The target is a bacterial blue (type 1) copper domain-containing protein, and the starting binder is a nanobody. Each chain is numbered sequentially, without an antibody numbering scheme.

Target: MSSPPLDRYPNFGGSPTTNVHAMTPNMVTIRSGGSVNFIVSGLHNIAIYDDGVTPTDINIALTTPTTSATPPVLPIIDDPNRRIYRGVDPSLQSRDRVEVVNFAAPGTYLVICGVLPHFAGGMYGYVRVLPN

Starting nanobody: QVQLVESGGGLVQPGGSLRLSCAASGFTSSPPLMAWFRQAPGKEREGVSWLVNGVGPITYVDSVKDRFTISRHNANNTVYLQMNMLKPEDTAIYYCAALQYPGYSDYDYGRYYWGQGTQVTVSS

Modelled complex:
């Protein structure tokens, strides 16, 4: 995730041609009971879905606020089906933050950016949790 | 210049079928999301169907599930909405929409680009 105004990242300062909406790395492996630090840089939301959920399972008609035909609104995917983590609304919090999530059970968990155009552009990945 | 042009609307009896087309041009890259919206008289515009580019989901509002099918023809960047088992409640202006994130500012949440609409009327 990129584009907040901090000196630590090369595309800070808002150049449109250097902004990248990506989840990097797109696969992380940990053991059961471990945690992942999601370092967020920019206008992004973290949502995590239970073992076996894939991007094609996400109901993108469910957003907050609900999608309107008229005003330009930031639609954040809010599909509760098999969701295990509902992250920070980026319009309400710092664009440069860390969200920490603990994973108790083995599985392969889908992590998405819930900002609708970012998800649609491929901003998602997985946390693979191995048995102890 | 970005342009979305709908066609295929018309008058049809209940139970009938129509296929809407949306030709997209002027985008510098394929939009990650194409969608159909509709607006009935006196109502707010509502989403009908969404098609995410690549491996993402195809999504329908509950009222049209199993009756409407969204698809894309990649060669000419055209999106279709096949509408079967049409009901009077489906009467609306249907709009094609593209959700693009241009990547040029901190407002880059993405924006819907809209066609001019095509009328669908379902009446006995």
């Amino acid at each position: 995730m990129s584009s907040p105004p901090l000196d630590r990242y090369p595309n800070f300062g808002g150049s449109p041609t250097t902004n990248v909406h990506a989840m990097t790395p797109n696969m992380v492996t940990i053991r059961s009971g471990g945690s992942v630090n999601f370092i967020v840089s920019g206008l992004h939301n973290i949502a995590i879905y239970d073992d076996g959920v894939t991007p094609t399972d996400i109901n993108i008609a469910l957003t907050t606020p609900t999608t309107s035909a008229t005003p330009p609104v930031l639609p954040i995917i809010d599909d509760p089906n098999r969701r295990i983590y509902r992250g920070v609304d980026p319009s309400l919090q710092s664009r440069d933050r860390v969200e920490v999530v603990n994973f108790a059970a083995p599985g392969t968990y889908l992590v998405i950016c819930g900002v609708l155009p970012h998800f649609a552009g491929g901003m998602y990945g997985y946390v693979r949790v191995l048995p102890n | 210049q970005v342009q979305l042009v709908e066609s295929g609307g018309g008058l049809v009896q209940p139970g009938g079928s129509l296929r809407l087309s949306c030709a997209a041009s002027g985008f510098t890259s394929s939009p990650p999301l194409m969608a159909w919206f509709r607006q009935a008289p006196g109502k707010e515009r509502e989403g009908v169907s969404w098609l995410v580019n690549g491996v993402g989901p195809i999504t329908y509002v509950d009222s049209v599930k199993d009756r409407f099918t969204i698809s894309r023809h990649n060669a000419n960047n055209t999106v279709y909405l096949q509408m079967n088992m049409l009901k009077p409640e489906d009467t609306a202006i249907y709009y094609c929409a593209a959700l693009q994130y241009p990547g040029y500012s901190d407002y880059d949440y993405g924006r819907y680009y809209w066609g001019q609409g095509t009328q669908v009327t379902v009446s006995s």

The structures and outcomes described here are computed, not measured. In the starting model, the binder's CDR1 sets P32 against target A120. In CDR2, W50 and T59 cover target I60 and A61, V52 meets A120, and P57 rests on T56, I60 and F119. CDR3 brings L99 to target L116 and P117, Y101 to H21 and P117, Y104 to P16, and Y109 to L43 and L74.

Each variant is built from and compared with the reference, the best design so far. Replacements always refer to the binder.

## Variant 1: L99F, Y101S, Y109L

These replacements alter three CDR3 side chains that together cover target H21, L43, L74, L116 and P117. With them, the complex is predicted to form less readily. No reliable pose emerges, so the loss cannot be traced to one position.

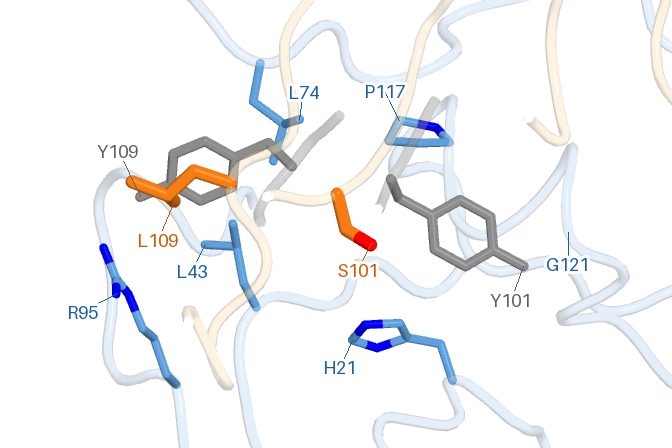
Y109L and Y101S near target H21, L43, L74 and P117, with old side chains gray, new ones orange and target residues blue. The close-ups each come from a single predicted structure, whose polar contacts are dashed; the discussion ignores those that don't recur across predictions.

## Variant 2: P32S, Y104F

P32 lies against target A120, and Y104 against target P16. The edited binder is expected to bind less strongly. The pose shifts: S32 keeps A120, binder L33 joins it there, and F104 adds packing and a backbone hydrogen bond with target N19. These added contacts do not explain the decline.

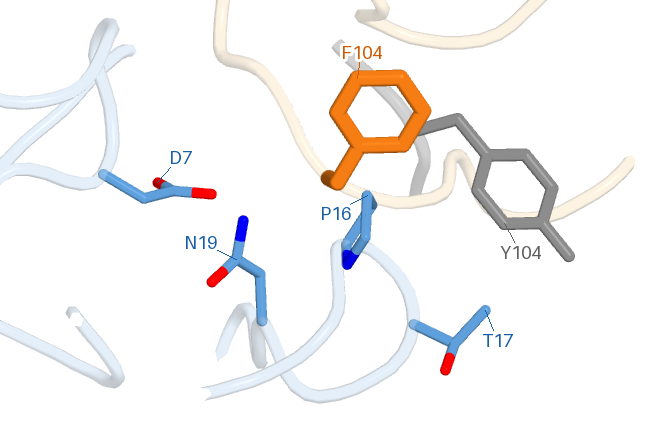
Y104F beside target P16, T17 and N19.

## Variant 3: L99I, D106E

L99 sits on target L116 and P117, while D106 has no consistent partner. In silico, affinity declines relative to the reference, and the pose is uncertain. Isoleucine branches closer to the backbone than leucine and may fit this helical surface poorly, though the longer acid at 106 could also matter.

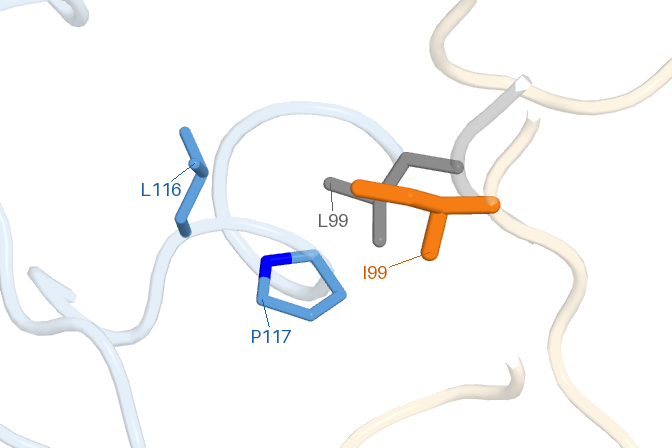
L99I beside target L116 and P117.

## Variant 4: L33S, D106L, Y112F

L33 grazes target I60, L116 and A120, Y112 brushes L116, and D106 lacks a steady contact. The predicted effect on binding is strongly unfavorable, with no dependable pose. Such light contacts explain little, so these residues may help shape the loops.

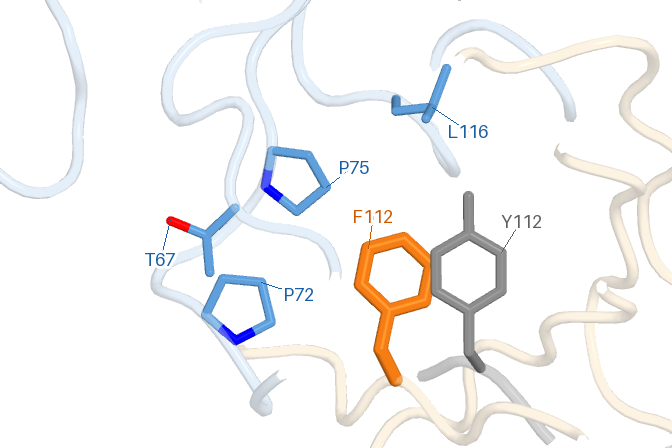
Y112F with target T67, P72, P75 and L116.

## Variant 5: V55A, G56A, Y101R

V55 and G56 skim target T56, V55 also skims Y124, and Y101 covers target H21 and P117. The modelled complex becomes less stable and has no well-defined pose. A charge may suit the proline surface poorly, or CDR2 may need glycine's flexibility.

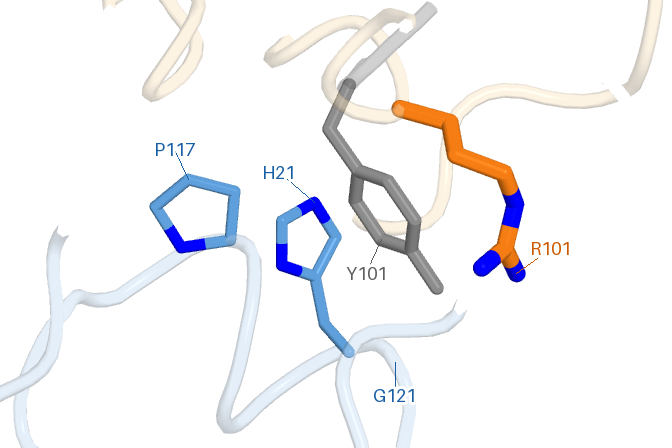
Y101R near target H21, P117 and G121.

## Variant 6: L33R, G103P

L33 lies at the edge of target I60, L116 and A120, and G103 passes close to target P16, T17 and N19. This complex is predicted to form far less readily, and its pose is unresolved. Arginine brings charge to a nonpolar patch and proline restricts the backbone, either of which could be costly.

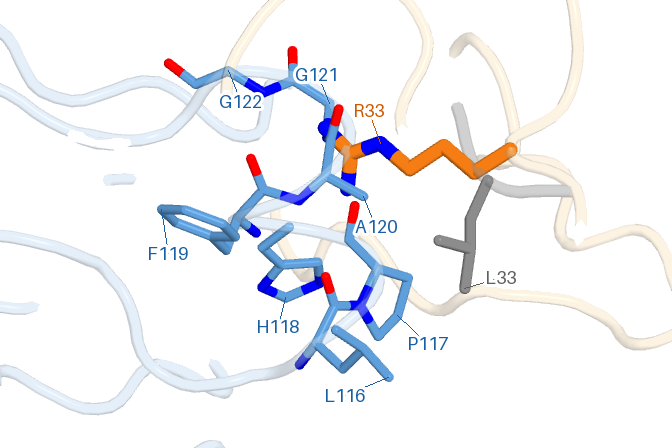
L33R, laid onto the earlier design's pose, beside target L116 through G122.

## Variant 7: P32I, Y109F

P32 contacts target A120, and Y109 spans target L43 and L74. The variant is expected to bind much less strongly. No trustworthy pose shows whether the added bulk at 32 or the missing hydroxyl at 109 is responsible.

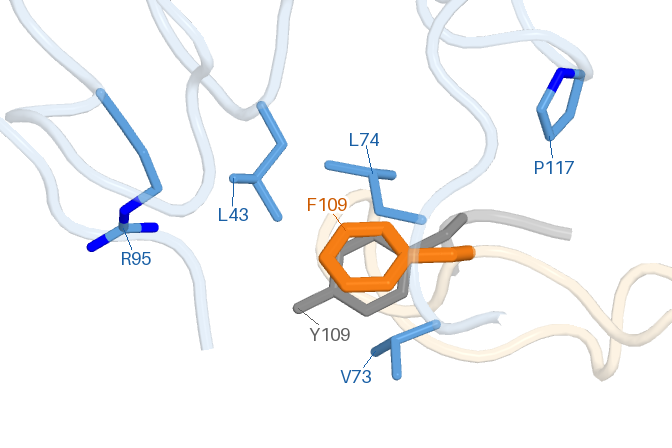
Y109F near target L43, L74 and R95.

## Variant 8: Y101L, P102K

Y101 touches target H21 and P117, while P102 makes no lasting contact. Computed affinity improves, and both replacements enter the reference. In a shifted pose, L101 holds P117, K102 has no steady partner, and binder Y107 reaches target R95. Leucine may preserve nonpolar packing with less bulk, while losing the proline may let CDR3 settle differently.

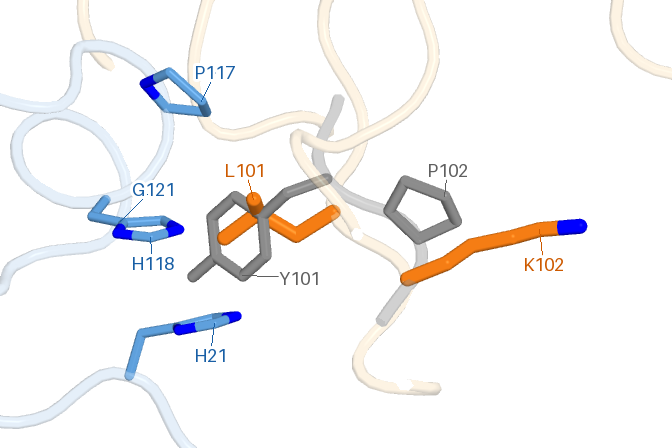
Y101L and P102K near target H21, P117 and H118.

## Variant 9: P32V, Y109D, Y112W

In the new reference, P32 meets target A120, Y109 meets L43 and L74, and Y112 meets P71. The predicted effect on binding is favorable, and all three are carried forward. V32 extends across target P117, A120 and G121, D109 retains only L74, and W112 stays on P71.

Valine may fit the helix better than the polar serine or larger isoleucine tried earlier, although no variant isolates it. Evidently position 109 need not be aromatic.

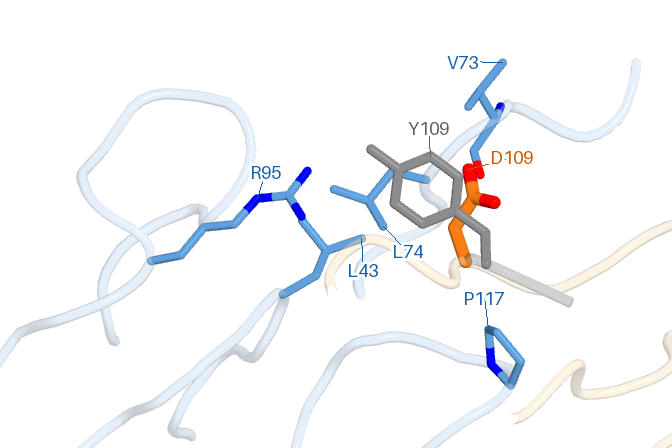
Y109D near target L43, L74 and R95.

## Variant 10: G56V, Y107D

G56 lightly touches target T56, and Y107 now only brushes target R95. The complex is modelled as much less stable, without a credible pose. An acid near arginine looks attractive, but any benefit may be outweighed by losing the ring or forcing valine into a glycine position.

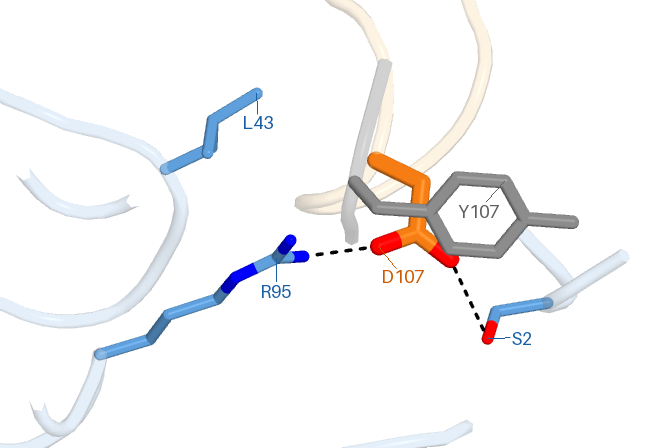
Y107D with target S2, L43 and R95.

## Variant 11: P57E, G103L

P57 nestles against target T56, I58, I60 and F119, and the backbone of G103 hydrogen-bonds to target N19. The complex is predicted to form far less readily, and the binder cannot be placed with confidence. Glutamate probably suits this largely hydrophobic patch poorly, and leucine may crowd the loop at 103.

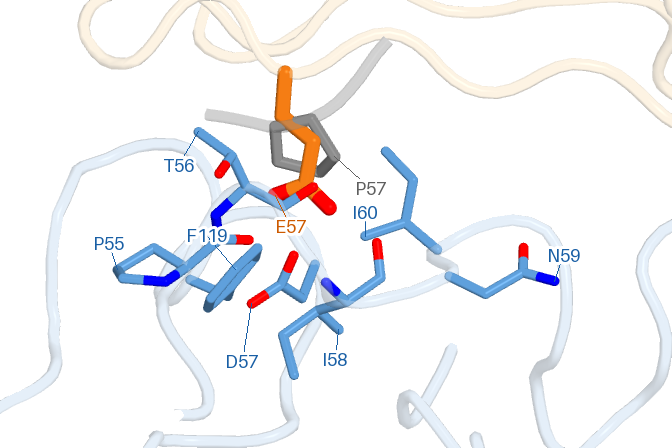
P57E, laid onto the earlier design's pose, near target T56, I58, I60 and F119.

## Variant 12: V52N, L101I

V52 rests on target A120, and L101 now touches both target H21 and P117. Binding is expected to be much weaker, and the pose is in doubt. Asparagine may waste polar groups against alanine's methyl, or position 101 may depend on leucine's particular shape.

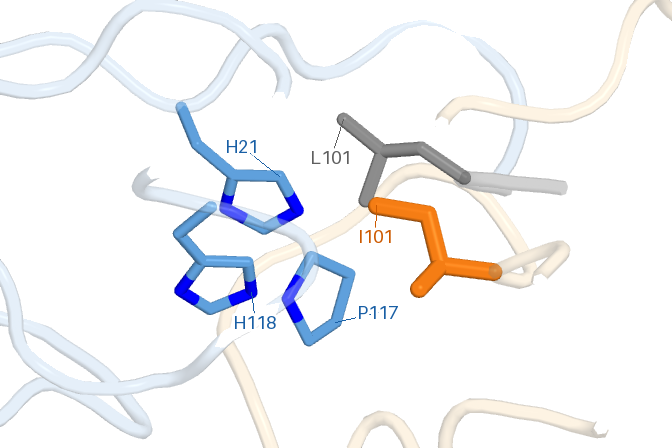
L101I beside target H21, P117 and H118.

## Variant 13: N53D, P57A, G103K

N53 grazes target A120, P57 fills the patch around target I60 and F119, and G103 hydrogen-bonds to target N19. In silico, affinity falls below that of the reference.

D53 still grazes A120, but A57 keeps only target T56. K103 loses the bond to N19, and binder D106 loses a backbone hydrogen bond to target R95. Together with the earlier variants, this suggests that proline's ring matters at 57 and that a side chain at 103 disturbs CDR3.

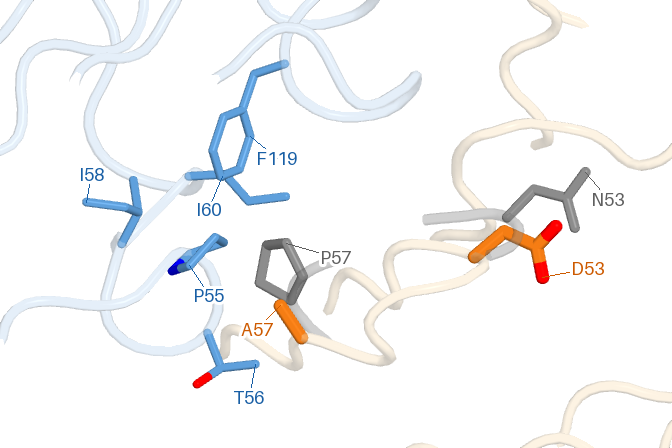
P57A and N53D with target T56, I58, I60 and F119.

## Variant 14: G54R, G110S

G54 has no regular partner, and G110 just reaches target P117. The predicted effect on binding is favorable, so this variant becomes the reference. R54 lies along target G121 and G122 and hydrogen-bonds to the G121 backbone, while S110 settles against P117. Binder G103 and Y104 gain backbone hydrogen bonds to target H21, and Y104 also meets T17.

Glycines leave the target backbone exposed, which probably suits arginine's long reach, though serine may share the credit.

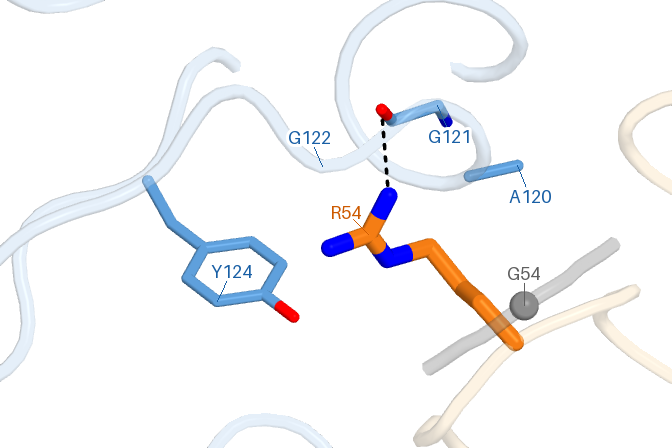
G54R near target A120, G121, G122 and Y124.

## Variant 15: L99S, S105G, D106Y

L99 covers target L116 and P117. S105 hydrogen-bonds to the backbones of target N19, V20 and L43, and to H44. D106 now forms a salt bridge with target R8 and a backbone hydrogen bond to R95.

The modelled complex is much less stable and lacks a convincing pose. Removing a hydrophobic contact, a hydroxyl and a charge together probably strips CDR3 of several anchors.

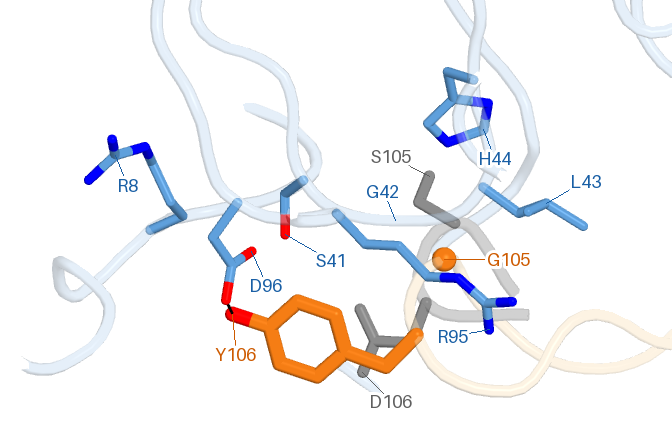
D106Y and S105G near target R8, L43, H44 and R95.

## Variant 16: G56V, L99F, D108E

G56 skims target T56, L99 sits on target L116 and P117, and D108 touches target L74 and hydrogen-bonds to H118. The complex is predicted to form far less readily, with no reliable pose. Each replacement adds bulk, and glutamate may overshoot the histidine, but the effects cannot be separated.

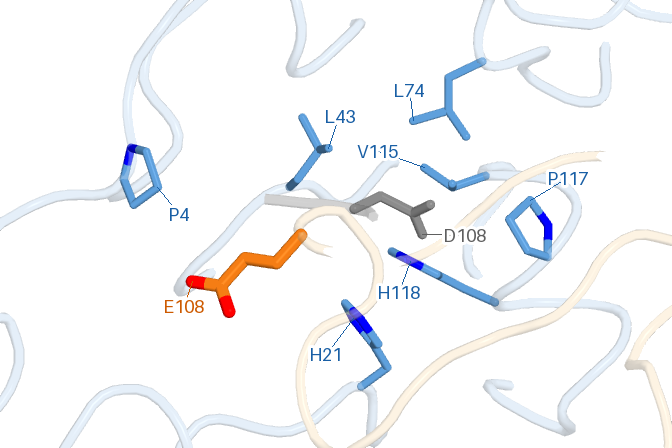
D108E, laid onto the earlier design's pose, near target L74, P117 and H118.

## The resulting design

Variant 14 is the best overall, carrying P32V, G54R, Y101L, P102K, Y109D, G110S and Y112W. It is predicted to bind far better than the starting nanobody, with moderate confidence in the modelled interface.

Final nanobody: QVQLVESGGGLVQPGGSLRLSCAASGFTSSPVLMAWFRQAPGKEREGVSWLVNRVGPITYVDSVKDRFTISRHNANNTVYLQMNMLKPEDTAIYYCAALQLKGYSDYDDSRWYWGQGTQVTVSS

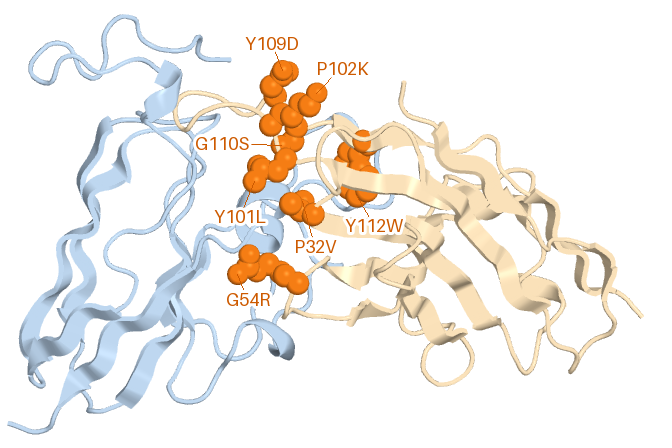
The final complex, with the target pale blue, the binder pale orange and side chains that differ from the start as orange spheres.

## What this target wants

The predictions favor compact, mostly nonpolar side chains along the target's L116–G121 helix: binder V32, L33, V52, L99, L101 and S110. Binder W50, P57 and T59 cover the patch around target I60, and R54 reaches the exposed backbone at target G121.

They also favor short polar side chains in CDR3: S105 for the target backbone and H44, D106 for target R8, and D108 for target H118. The backbone of binder G103 and Y104 adds bonds to target H21.

Variants fare worse when they replace G56, G103, P57, L33 or L99, put charge on the hydrophobic patches, or use isoleucine at 32 or 101. Because every variant combines replacements, these preferences remain inferences.